# Minibinder variants against a Eubacteriales core-binding domain protein

The target was a core-binding (CB) domain-containing protein from Eubacteriales.

Target sequence: MKKRSCRRTGFEQEQHDRAIRVRKMTDAQLCAYLDELEARNQPIVISQDELEKVINGFIDSLATRSDTGLRVSDATIRKIRAMAVENGYLRPTGGGEA

Starting binder: MSLREMEQTIRNFGYGFAQVMAEPVRAGMTIAEVDDIGAHPARTMPPAAARAFMEEVRRRLRELDRELRNS

Here is the predicted structure of the unmutated complex.
Amino acid sequence: MKKRSCRRTGFEQEQHDRAIRVRKMTDAQLCAYLDELEARNQPIVISQDELEKVINGFIDSLATRSDTGLRVSDATIRKIRAMAVENGYLRPTGGGEA
Amino acid sequence: MSLREMEQTIRNFGYGFAQVMAEPVRAGMTIAEVDDIGAHPARTMPPAAARAFMEEVRRRLRELDRELRNS
Repeated sequence: MKKRSCRRTGFEQEQHDRAIRVRKMTDAQLCAYLDELEARNQPIVISQDELEKVINGFIDSLATRSDTGLRVSDATIRKIRAMAVENGYLRPTGGGEA
Repeated sequence: MSLREMEQTIRNFGYGFAQVMAEPVRAGMTIAEVDDIGAHPARTMPPAAARAFMEEVRRRLRELDRELRNS
């Protein structure tokens, strides 16, 4: 029942399109792309402070309205922050519970 | 920590986010609304972290949706 086609698969077309795009790059574009790729392959050590900055940035942004104007309650934000502290993603502040 | 460890931690954070959001969903918030609420602040993350976060959130939301249909 299945018909075999001689047409290229979506993968083969995508591979072809990618190769064309690379060949059209200027030297500067290609070098920038390769630099980015090499940076991704280098060993990266991420500090706890950097992790906390990412999570705090998320929570701070969560307090703003979404693209459709939605916003969670402050109680929900407090629960998300408390969950992050409880699981060790954020460190509790020394004075936060006076 | 390594990049891989950071991504796993962000996935765990996404799981926790979805768990907290289960309460609003049971109260009538749609899965699509939770996705939007999470996706907006996820843009502040590095791209790999944002992808890991949203993948886990969406996985958990599908589980929650099935639970609601089966109850």

Every structure and outcome here was computed by prediction, and none was measured in an assay.

## Helix 1 and the binder's N-terminus

The first mutant combined F13->A and P41->Y. Binder F13, in helix 1, had nestled among target I55, F58, I80, M83, A84 and Y89, while P41, in helix 2, met target F58, S61 and L62. The variant's predicted affinity decreased sharply, and no reliable complex emerged. Emptying a hydrophobic pocket or crowding position 41 could each have been responsible.

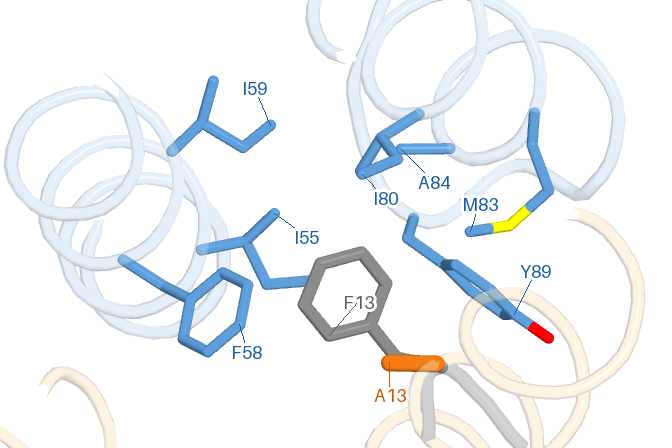
F13->A laid onto the earlier pose, with the old side chain gray, the new one orange, and target residues including I55, F58, I80 and Y89 blue. Each close-up shows one of several predicted models, with close polar atoms joined by dashes; some don't hold up in repeat predictions, and the text doesn't count them.

L3->Y changed a leucine that grazed target I44 and I46. The model suggested that affinity stayed about where it was, and the starting design remained the incumbent. Tyrosine rested against I44, but hydrogen bonds from binder D36 to target S66 and binder H40 to target T64 disappeared, perhaps offsetting that contact.

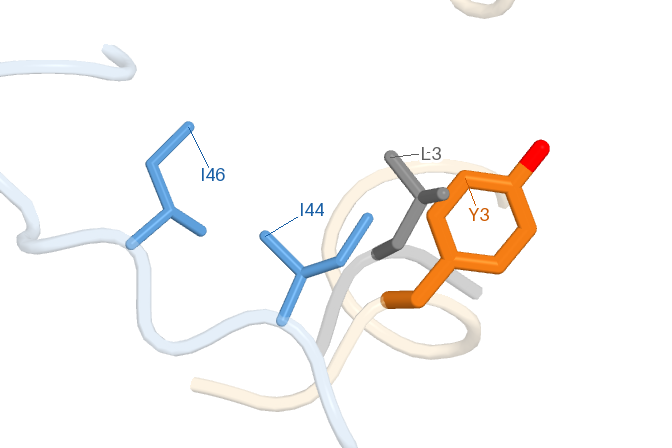
L3->Y beside target I44 and I46.

I10->F came with R43->L. Binder I10 had brushed target L51, V54 and I55, and R43 had formed a salt bridge with target D67. Put simply, this binder was predicted to stick much as before, and neither edit was kept. F10 pressed more fully on the same residues, while L43 lost the bridge, so gain and loss may have cancelled.

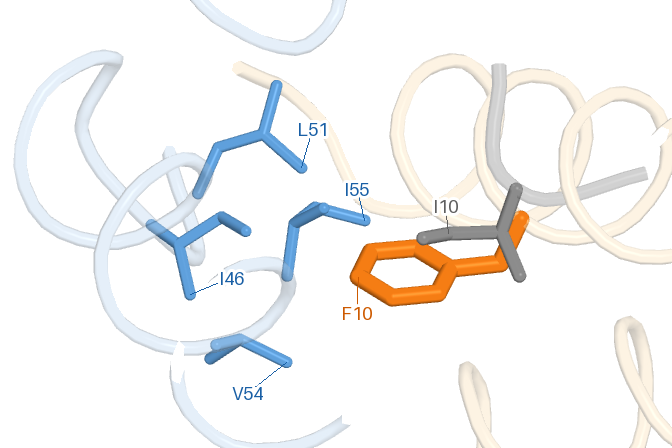
I10->F with target I46, L51, V54 and I55.

M6->F replaced a helix 1 methionine that lay against target I46. The thing to know about this edit is that it strengthened the modelled interaction, making the mutant the incumbent. The ring kept I46 and reached target L51 and V54. Broader coverage of this hydrophobic patch probably outweighed the packing lost at binder M1, N12 and F13.

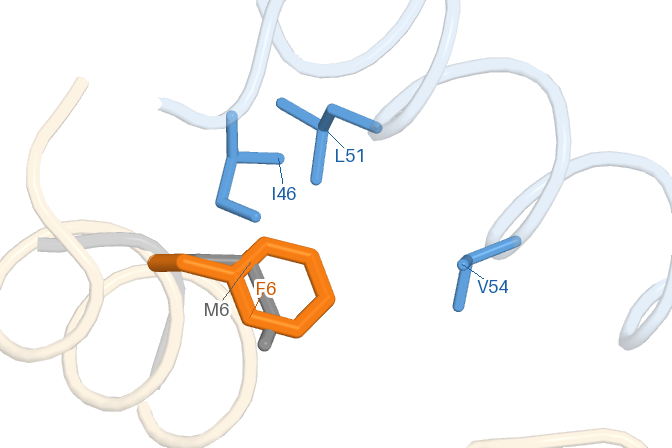
M6->F with target I46, L51 and V54.

## Helix 3 and the edges of the interface

V57->A shortened a helix 3 residue with no lasting target contact. Predicted engagement of the target persisted essentially unchanged, and the edit was dropped. Alanine also stayed clear of the target, which likely explained the indifference, although binder F17 lost touch with target L62.

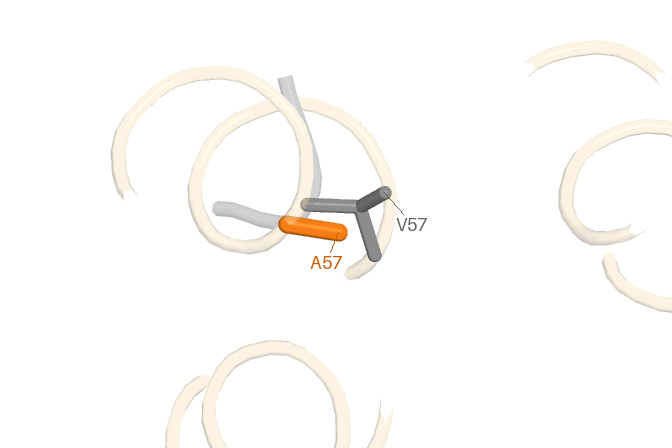
V57->A, with no target residue near enough to draw.

S2->I and P24->H altered marginal contacts: binder S2 had skimmed target I44 and I46, and P24 target T76. The pair spared predicted affinity without improving it and was not retained. I2 only grazed I44, while H24 leaned on and hydrogen-bonded to T76. An exposed bond competes with water and may have added little.

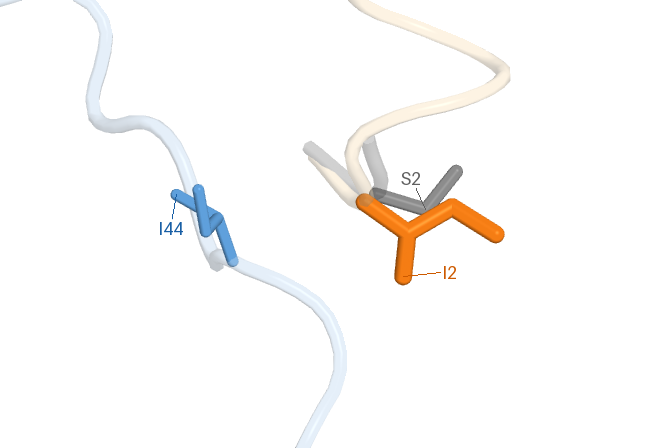
S2->I near target I44.

D36->E lengthened a helix 2 acid that hydrogen-bonded to target S66 and T68 and touched L70. The variant's computed affinity was roughly maintained, so the incumbent stood. Glutamate lost the S66 bond, kept the other contacts and added packing against T68, apparently an even trade.

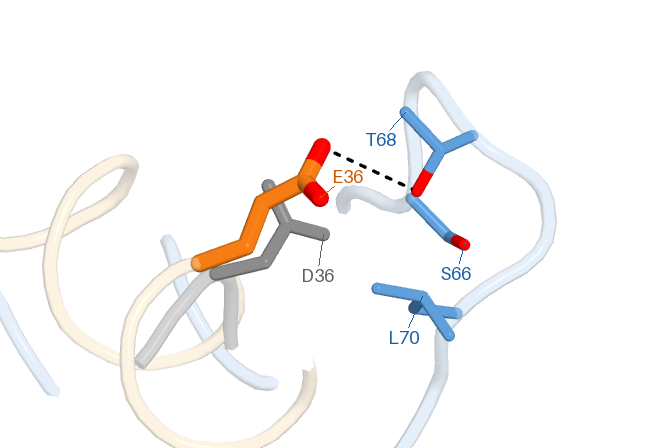
D36->E with target S66, T68 and L70.

## The surface around target F58

F13->N, made alone, removed the ring seated among target I55, F58, I80, M83 and Y89. The model suggested that this left affinity far lower, and F13 stayed. The binder could no longer be placed with confidence. A small polar amide presumably could not fill this oily pocket, which suggested that losing the ring could also have sufficed to undo the first mutant.

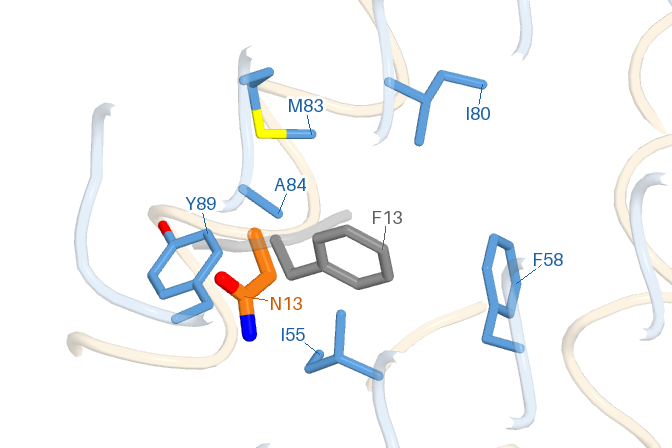
F13->N laid onto the earlier pose, among target I55, F58, I80, M83, A84 and Y89.

P24->D and P41->A replaced the prolines that lay, respectively, near target T76 and against target F58, S61 and L62. Together they made the binder stick more tightly in the prediction, and both entered the incumbent. D24 hydrogen-bonded to T76, and A41 kept F58 and L62. Binder T44 now touched target G57 and bonded to the backbone of F58. Proline lacks the amide hydrogen that helices use, so either replacement may have relieved strain, but their contributions were not separated.

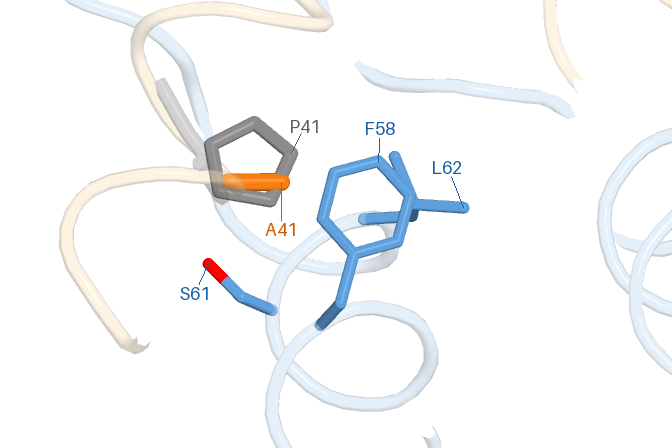
P41->A with target F58, S61 and L62.

## Acidic positions in helices 2 and 3

D36->W replaced the binder's hydrogen-bond partner for target S66 and T68. This edit left the predicted interaction largely alone and was set aside. Tryptophan lay against target S66 and L70, while the hydrogen bonds and binder R43's salt bridge to target D67 vanished. Either the packing compensated or those polar links mattered little.

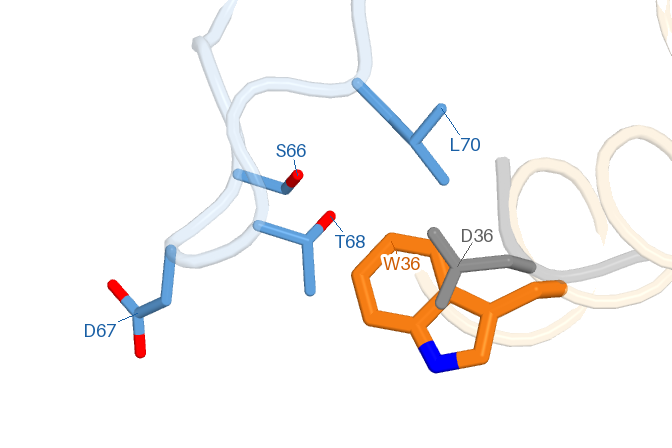
D36->W with target S66, D67, T68 and L70.

D65->A removed a helix 3 charge that had no stable partner on the target. Modelled engagement persisted at about the same level, and the incumbent held. Alanine found no partner either, consistent with a position outside the interface.

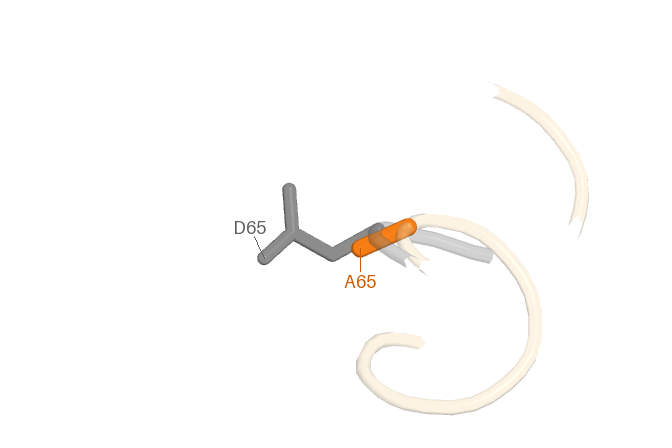
D65->A, with no target residue within drawing range.

## Hydrophobic contacts flanking the central pocket

F6->W was paired with M45->Y. In the incumbent, F6 touched target I46 and L51, and loop residue M45 touched target V54 and F58. The pair compromised predicted affinity and was discarded. Both larger side chains kept the same partners, while binder T44 lost its bond to the F58 backbone. Extra bulk may have disturbed the fit, though neither edit could be singled out.

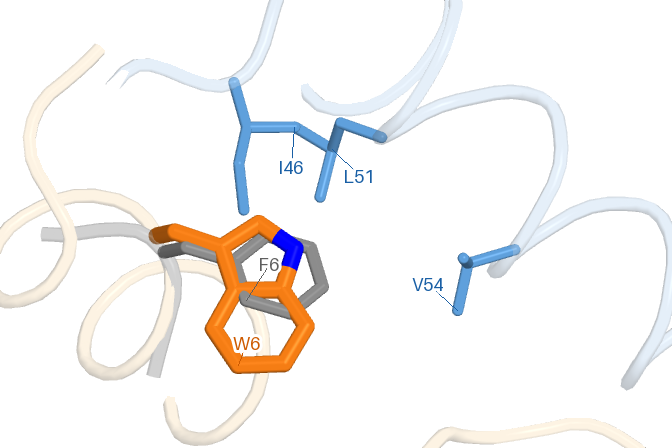
F6->W with target I46, L51 and V54.

V20->W enlarged a helix 1 valine that sat against target K79 and I80. The variant's predicted affinity decreased, so valine stayed. Tryptophan additionally reached target M83, while binder N12 lost its packing against target Y89. The large ring may have nudged helix 1 out of its preferred seat.

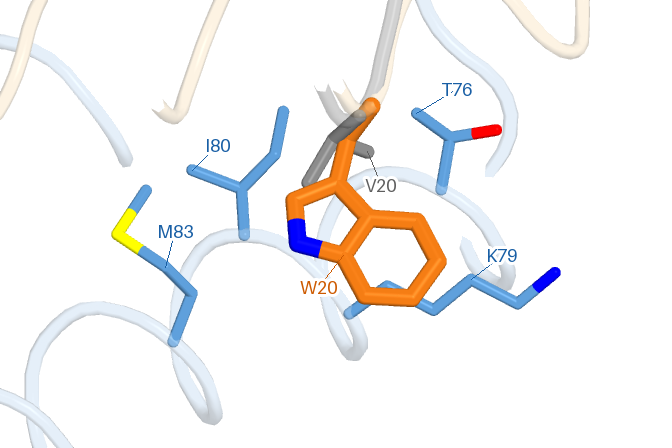
V20->W with target T76, K79, I80 and M83.

## Helix 2 along target F58 to V72

I37->F changed a residue resting on L70 and V72 in a target loop. The model suggested that affinity remained about where it was, and I37 was retained. Phenylalanine kept both partners and added target R71, so either hydrophobic shape appeared adequate.

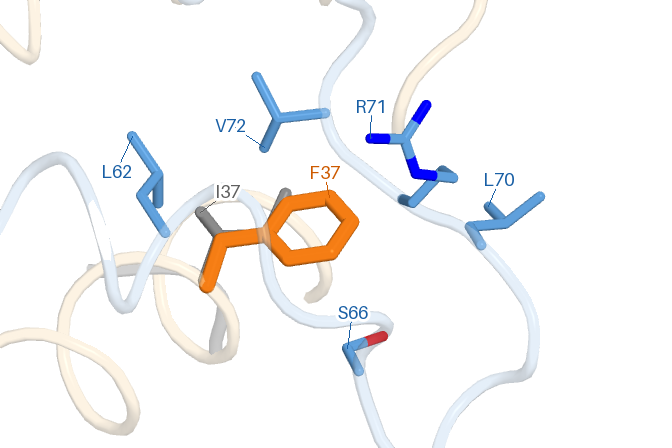
I37->F with target residues including L70, R71 and V72.

E33->W came with R43->L. Binder E33 had touched target L70, and R43 had paired with target D67. Put simply, the binder was predicted to stick far less tightly, and the mutant was rejected. No dependable pose was available to explain why. Because R43->L had been tolerated alongside I10->F, suspicion fell on the bulky tryptophan, but the background differed and E33->W was never tried alone.

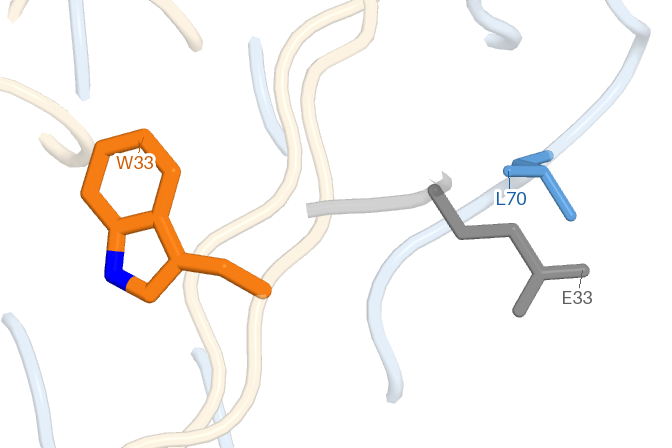
E33->W laid onto the earlier pose, beside target L70.

A41->H replaced the alanine lying against target F58 and L62. This edit strengthened the predicted interaction and joined the incumbent. Histidine kept both contacts, packed against target S61 and hydrogen-bonded to its side chain and backbone. Binder H40 gained a bond to the backbone of target D67, while binder T44 let go of target G57 and F58. A ring able both to pack and to hydrogen-bond probably suited this partly polar surface.

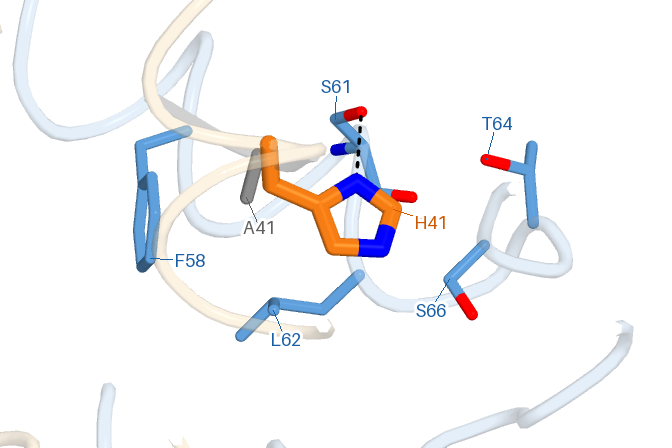
A41->H with target F58, S61, L62, T64 and S66.

E33->D shortened the acid touching target L70, while A48->D added charge at a helix 3 site without steady target contact. Predicted engagement persisted nearly unchanged, and neither edit was adopted. D33 still reached L70 and D48 stayed unengaged, so the interface seemingly had little to adjust to.

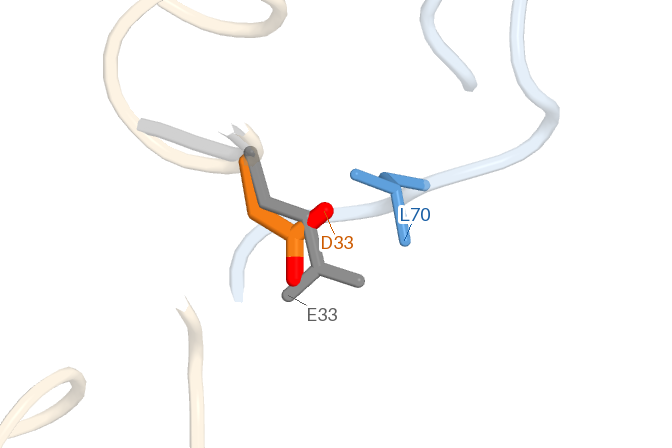
E33->D beside target L70.

## The whole interface

The best design carried M6->F, P24->D and P41->H, the last by way of alanine. It ranked far above the start in predicted binding, with a confidently modelled interface.

Final binder: MSLREFEQTIRNFGYGFAQVMAEDVRAGMTIAEVDDIGAHHARTMPPAAARAFMEEVRRRLRELDRELRNS

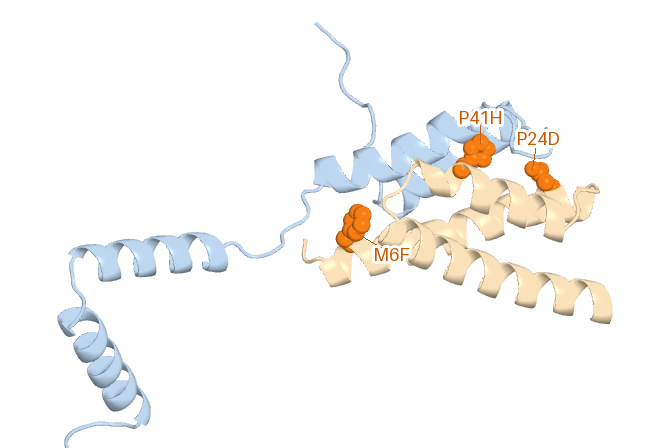
The final complex, with the target pale blue, the binder pale orange and side chains differing from the start as orange spheres.

The predictions favored a hydrophobic face on binder helix 1, with phenylalanine at 13 filling the pocket around target F58, I80 and Y89, and phenylalanine at 6 covering target I46, L51 and V54. Binder F17, a compact V20 and M45 continued that surface. At position 41 they favored histidine, which combined packing with hydrogen bonds to target S61. Aspartate at 24 bonded to target T76, though its own contribution remained uncertain. Binder M1's backbone bond to target I46 and binder E23's salt bridge to target K79 were present but untested.

The predictions argued against a small polar residue at 13 and tryptophan at 20, and against the pairs F13->A with P41->Y, F6->W with M45->Y, and E33->W with R43->L. Positions 3, 36, 37, 57 and 65 tolerated the edits tried without benefit. Overall, the predictions favored side chains matched to the local shape and polarity, since added bulk or contact alone did not reliably help.